Student: What surface does the antibody cover on this ACT domain-containing protein from a Gammaproteobacteria bacterium?

Target: MVRYLIRLQDLPGTLSDITEAIGDAGGNIVEVSHQRMFSNLSVKDAGLYLTVKTRGASQSQDILQRLMGLSYETTLLQG

Starting heavy and light chains: VH: QVQLQESGPGLVEPSGTLSLTCAVSGGSVTSSAAWTWVRQTPGTGLEWIGEIKSDGSTTYNPSLKSRVTISVDKSKNQFSLKLSSVIAADTAAYYCARGNSRGSLLKYWGQGTLVTVSS VL: DIQMTQSPSSLSASVGDRVSITCRASQNILLHLNWYQQKPGKAPKLLINAASFLQSGVPSRVSGSGSGTDFTLTISSLQSEDFATYYCQQYKRDPRTFGQGTKVEIK

Computed backbone of the complex, before any changes:
């Protein structure tokens, strides 16, 4: 399993885009955790942690590239 | 399914204001999206005009920024384009479109409407 | 502004042909490139996002490749519904900009 951190500024519709991208790559979302991220400028910033079951590193990287291609700030968390 | 339809006058006098409305159906204009205007001429091709997002923030093409306003009417489920001080070069087909929340792609488009600036 | 240059401006081809259209960006745009198809009197239709990711409902004979400044749209076996004008579009920097289009015509 791999985890992604996506920094969000707006939630409605954004999760739909993200889940569609992961599903298109063949990933299986196991867990979704939404956290508010505090910054000097805004409390509207949020982080979305996604735990995804993937078949291997190639699929995990494909998912990352799809999310970044949609202009989401995405970090693949190794773990 | 989201559907978009442009409406407005097809003819505008030089120095006047081009004003178009995009009616949204099968979805809400308040959804997290980039509500976008694009225009097209045979000579200059496709040109991105700008977008308005659900938080009200706007981004405009710098070439048009001084003359363009994009706004949302939530009560009518519409968004609109105003382009002031029009010239002959503003004659084009105008499209409204719905982009994803980041504006990185335009999946849903209206059928387009031709606006002519007569001299 | 980032200028997008397509090549060729037009091409003539027959059903069954393999065709390729190139798009060059004036600056590095990473993978931030879309391909649209447009038929006369119709709005553009999104085919590919992020250089290579095929949109739902787009036939698998359509593919995209490239990164940085050089990109290619390929149709592996041209069908009658593929005769259209194709546009690339970058979204790395505002203003978003389109290529001038490539018209694919029946020979």

Tutor: It covers two target helices and their adjoining loops, around Asp10 to Thr14 and Gln65 to Tyr72. Numbering is sequential along each chain. The structures, and whether binding goes up or down, are computed predictions that no measurement has confirmed. Each mutant is compared with the parent, the best design so far.

Student: Light-chain Phe53 rests against target Gln65 and Arg66, while light-chain Tyr91 touches Gly69 and hydrogen-bonds to its backbone. What does p.Phe53Trp + p.Tyr91Asp do?

Tutor: Predicted affinity falls, and the mutant has no reliable pose. Extra bulk at 53 or the lost ring at 91 could be responsible.

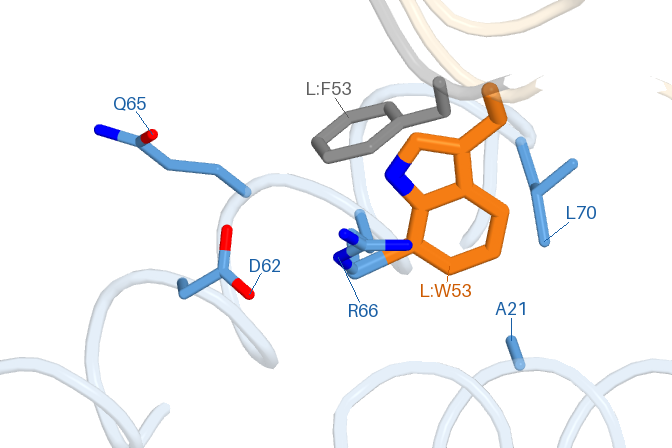
Light-chain p.Phe53Trp near target Gln65 and Arg66, with the old side chain gray, the new orange and target residues blue. Dashes in these pictures mark polar contacts in a single prediction; only those that persist from model to model count as bonds in the text.

Student: What about light-chain p.Tyr91Trp alone, at that Gly69 contact?

Tutor: It is a poorer predicted binder, with uncertain placement. Tryptophan stays aromatic but is larger and lacks the hydroxyl, so it may not reproduce tyrosine's backbone bond.

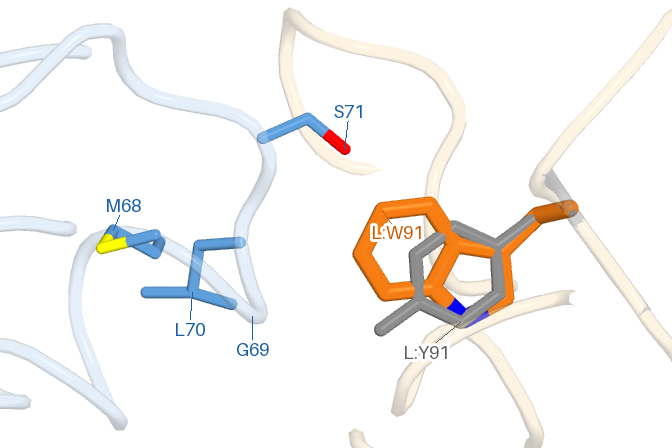
Light-chain p.Tyr91Trp, laid onto the parent's pose, near target Gly69 and Leu70.

Student: Heavy-chain Ser104 touches target Leu70 and bonds to its backbone. How does p.Ser104Leu fare?

Tutor: Predicted affinity falls, and no dependable pose emerges. Leucine's side chain cannot hydrogen-bond and may be too bulky here.

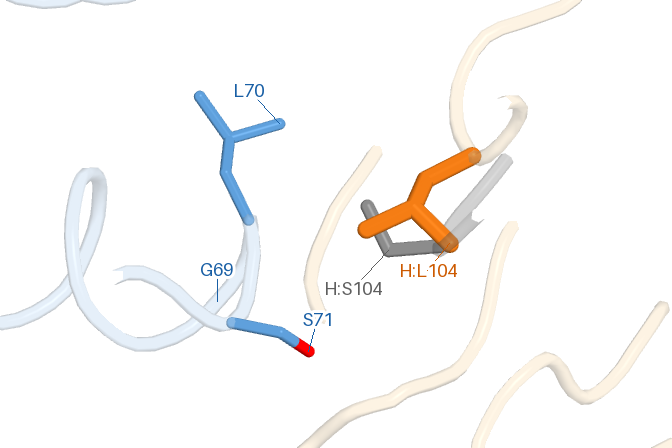
Heavy-chain p.Ser104Leu beside target Leu70 and Ser71.

Student: Heavy-chain Ser54 grazes target Asp10, and heavy-chain Ser101 hydrogen-bonds to Thr14 and Tyr72. What happens with p.Ser54Phe + p.Ser101Pro?

Tutor: Predicted affinity holds about level, so the parent stays. Phe54 only brushes target Leu11, and Pro101 lies against Asp17. New packing may offset the lost bonds.

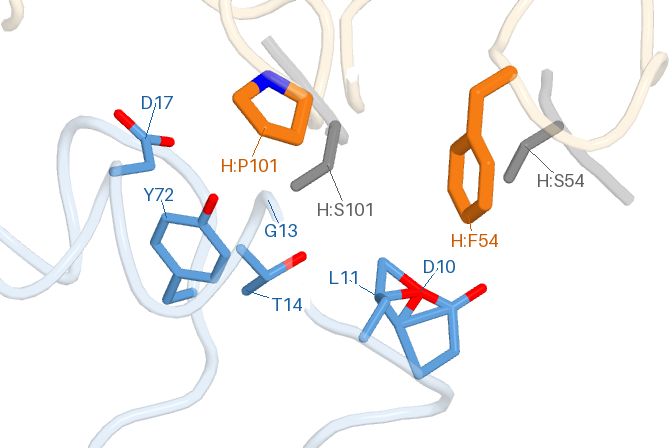
Heavy-chain p.Ser54Phe + p.Ser101Pro near target Asp10, Leu11, Thr14, Asp17 and Tyr72.

Student: And light-chain p.Phe53Asn, replacing the ring against target Gln65 and Arg66?

Tutor: Predicted affinity rises, and this becomes the parent. Asn53 still touches Arg66 and now bonds to the Gln65 backbone. Light-chain Leu54 gains a backbone hydrogen bond to Arg66, and heavy-chain Arg98 a salt bridge with target Asp17. A small amide probably suits this polar patch better than a ring.

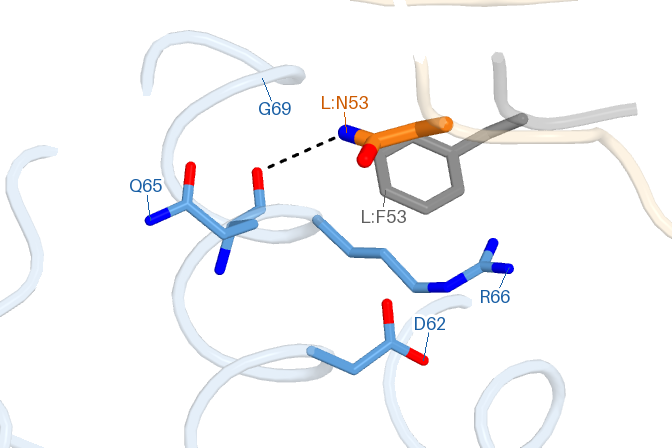
Light-chain p.Phe53Asn beside target Gln65 and Arg66.

Student: Neither heavy-chain Thr59 nor light-chain Leu31 touches the target consistently. What comes of heavy-chain p.Thr59Asn + light-chain p.Leu31Ile?

Tutor: The mutant is a poorer predicted binder whose position is unresolved. The contacts don't explain why.

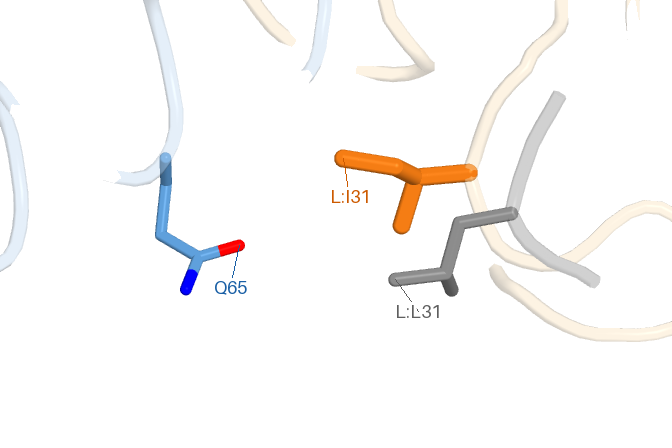
Light-chain p.Leu31Ile with target Gln65.

Student: Heavy-chain Lys107 forms salt bridges with target Glu20 and Asp24. What is the effect of p.Lys107Arg?

Tutor: Predicted affinity falls. Arg107 packs and pairs with Glu20 but loses Asp24. The charge is the same, so arginine's broader tip may simply fit less well.

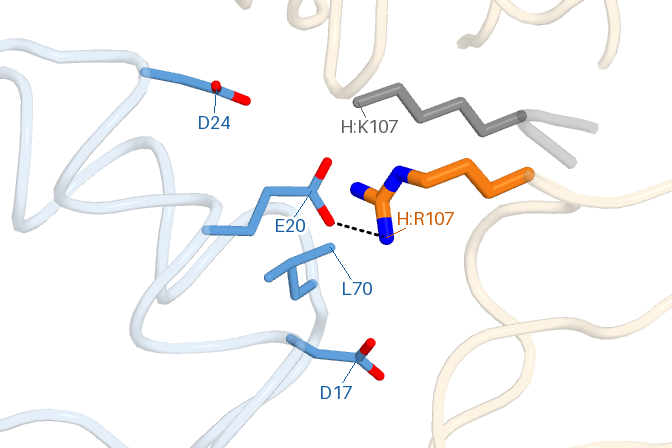
Heavy-chain p.Lys107Arg near target Glu20 and Asp24.

Student: In this parent, heavy-chain Ser101 bonds to target Tyr72 and makes a backbone bond with Asp17. What does p.Ser101Ala give?

Tutor: A poorer predicted binder. Ala101 sits against target Gly13, with neither bond. Heavy-chain Asn100 gains a hydrogen bond to Asp17, while Arg98 loses its salt bridge. This rearrangement may matter more than the missing hydroxyl, which the proline mutant also lacked.

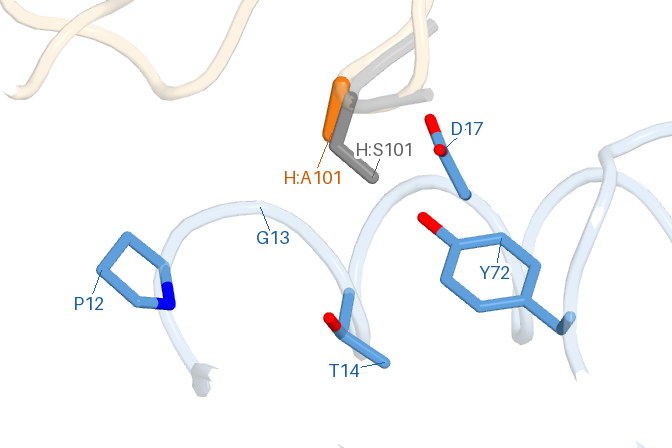
Heavy-chain p.Ser101Ala near target Gly13, Asp17 and Tyr72.

Student: Heavy-chain Arg102 lies along target Ser71 and Tyr72, and light-chain Asn53 meets Gln65 and Arg66. How about heavy-chain p.Arg102Leu + light-chain p.Asn53Asp?

Tutor: Predicted affinity falls sharply, leaving no trustworthy pose. Leucine has less reach, and aspartate's side chain cannot donate a hydrogen bond to a backbone carbonyl. Either could matter.

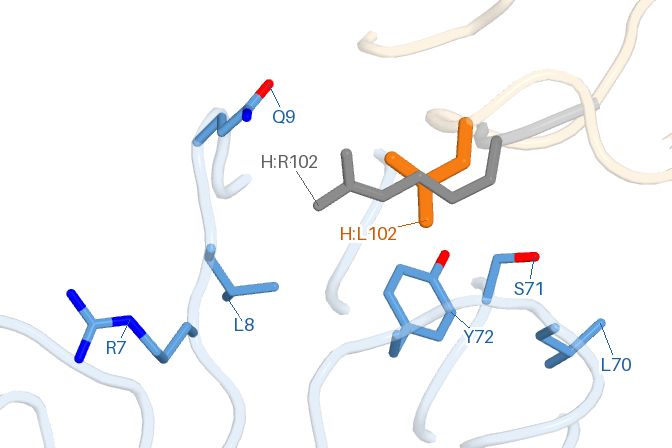
Heavy-chain p.Arg102Leu near target Ser71 and Tyr72.

Student: Light-chain Ala50 now makes only faint contact with target Gly69. Where does p.Ala50Tyr lead?

Tutor: To a better predicted binder, which takes over as parent. Tyr50 covers target Gln65, Met68 and Gly69. Light-chain Asn49 also packs against Gly69, and heavy-chain Ser101 adds a bond to Asp17, though the Arg98 salt bridge goes. Glycine has no side chain, which probably leaves room for the ring to lie against the helix.

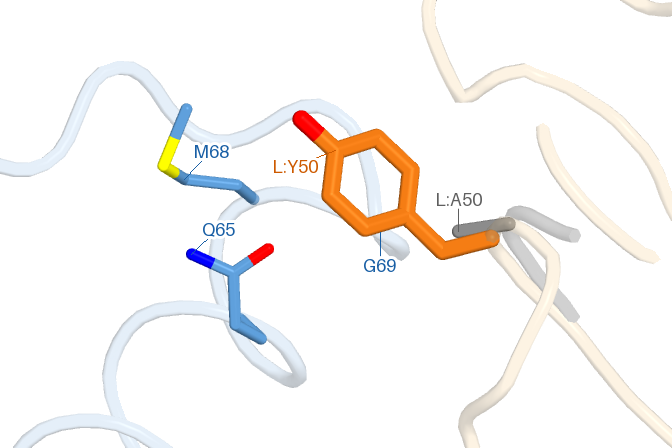
Light-chain p.Ala50Tyr beside target Gln65, Met68 and Gly69.

Student: That framework residue, light-chain Asn49, also bonds to the Gly69 backbone, whereas light-chain Ser56 hardly reaches target Asp24. What about p.Asn49Asp + p.Ser56Gly?

Tutor: Predicted affinity falls steeply, and the placement is unreliable. Replacing a hydrogen-bond donor with a negative charge beside that backbone is a plausible cause, but glycine's share cannot be separated out.

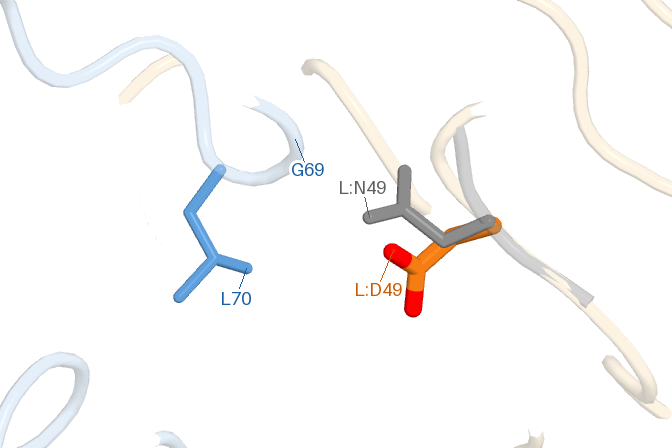
Light-chain p.Asn49Asp, laid onto the parent's pose, near target Gly69 and Leu70.

Student: Heavy-chain Ser101 now bonds to target Asp17 and Tyr72. How does p.Ser101Gly compare?

Tutor: Predicted affinity is essentially unchanged, and the parent is kept. Gly101 retains only the backbone bond to Asp17, suggesting the hydroxyl is dispensable here.

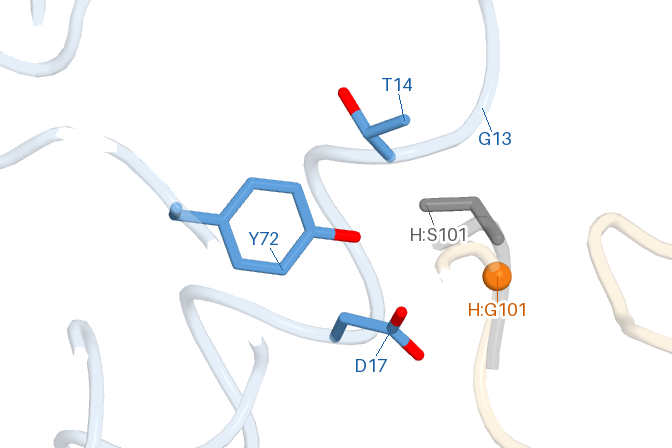
Heavy-chain p.Ser101Gly near target Asp17 and Tyr72.

Student: Heavy-chain Arg102 touches target Ser71 and Tyr72, here with a bond to the Ser71 backbone. And p.Arg102Tyr?

Tutor: It is about as good a predicted binder, so arginine stays. Tyr102 contacts both residues and target Gln9, but the Ser71 bond disappears, as does heavy-chain Ser101's bond to Tyr72. Broader packing may compensate.

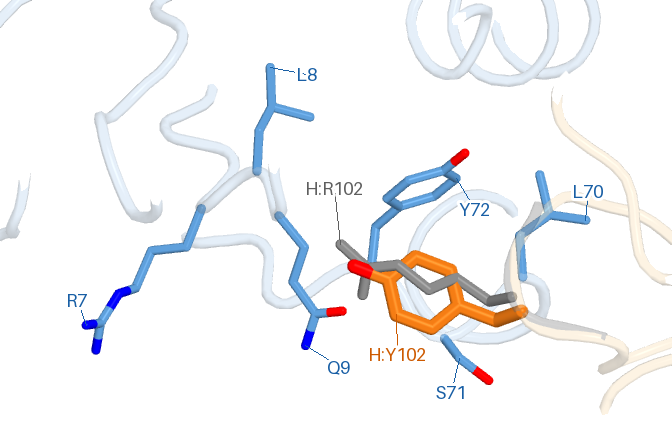
Heavy-chain p.Arg102Tyr near target Gln9, Ser71 and Tyr72.

Student: Heavy-chain Ser32 bonds to target Asp10 and touches Gly13, while Ser101 still holds Asp17 and Tyr72. What does p.Ser32Gly + p.Ser101Ala do?

Tutor: Predicted affinity rises, and both changes carry forward. Gly32 skims target Pro12 and Gly13, and Ala101 rests on Gly13, keeping the backbone bond to Asp17. Heavy-chain Ser54, Asp55 and Asn100 gain packing with Pro12, Leu11 and Asp17, respectively. Smaller side chains may let the loops settle closer. Alanine alone lowered predicted affinity in an earlier parent, but glycine was never tried alone, so the credit belongs to the pair.

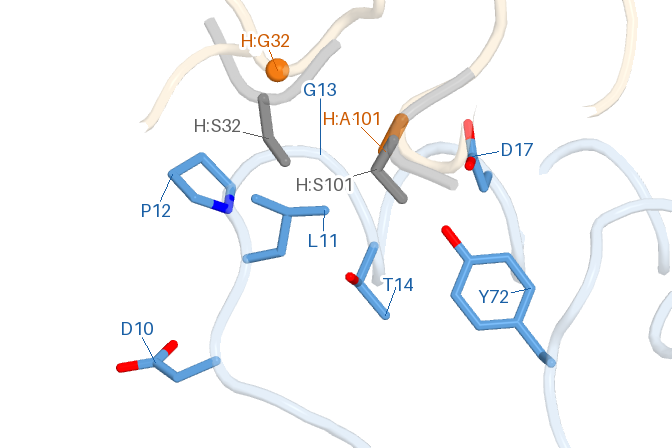
Heavy-chain p.Ser32Gly + p.Ser101Ala near target Asp10, Pro12, Gly13 and Asp17.

Student: Light-chain Asn53 touches target Gln65 and Arg66 and bonds to the Gln65 backbone. What happens with p.Asn53Phe in this parent?

Tutor: Predicted affinity falls. Phe53 touches both residues but makes no hydrogen bond. Light-chain Leu54 loses its Arg66 bond, and heavy-chain Asp55 its Leu11 contact. This supports the idea that the amide helps secure a polar network.

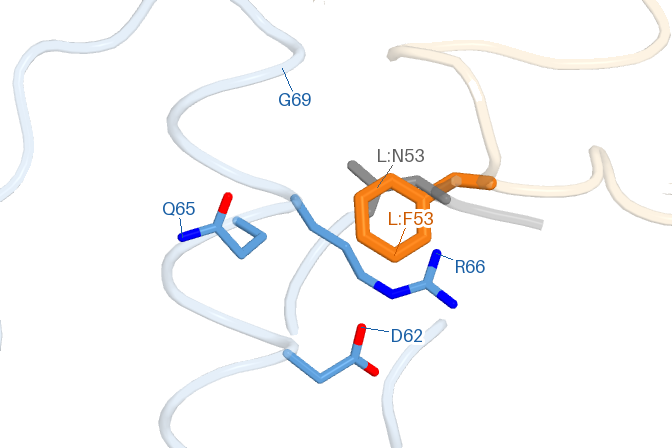
Light-chain p.Asn53Phe beside target Gln65 and Arg66.

Student: Which design is best overall?

Tutor: The one carrying heavy-chain p.Ser32Gly + p.Ser101Ala and light-chain p.Ala50Tyr + p.Phe53Asn. It is a far better predicted binder than the start, though its modelled interface is only moderately certain.

Its sequences: VH: QVQLQESGPGLVEPSGTLSLTCAVSGGSVTSGAAWTWVRQTPGTGLEWIGEIKSDGSTTYNPSLKSRVTISVDKSKNQFSLKLSSVIAADTAAYYCARGNARGSLLKYWGQGTLVTVSS VL: DIQMTQSPSSLSASVGDRVSITCRASQNILLHLNWYQQKPGKAPKLLINYASNLQSGVPSRVSGSGSGTDFTLTISSLQSEDFATYYCQQYKRDPRTFGQGTKVEIK

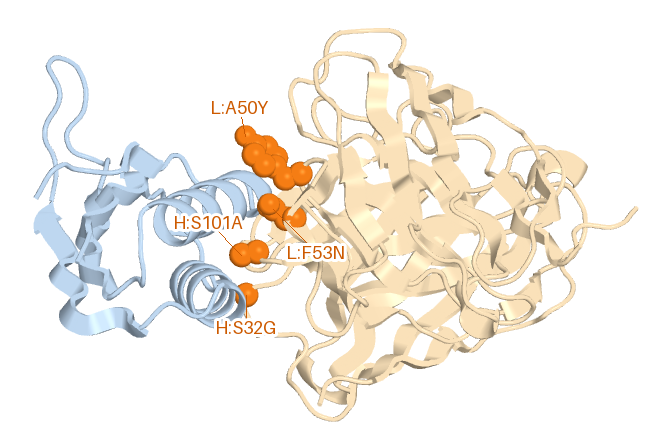
The final complex, with the target pale blue, the binder pale orange and side chains that differ from the start as orange spheres.

Student: So what does this target want from a binder?

Tutor: The predictions favor hydrogen-bond partners for the target backbone from Gln65 to Ser71: light-chain Asn49, Asn53 and Tyr91, and heavy-chain Asn100, Arg102 and Ser104, although tyrosine does about as well at 102. They also favor a ring at light-chain 50 over Met68 and Gly69, lysine at heavy-chain 107 facing Glu20, and small residues together at heavy-chain 32 and 101 near Gly13.

They argue against phenylalanine at light-chain 53, tryptophan at light-chain 91, leucine at heavy-chain 104 and arginine at heavy-chain 107. Aspartate at light-chain 49, 53 or 91 also looks risky, though each appeared only alongside another change.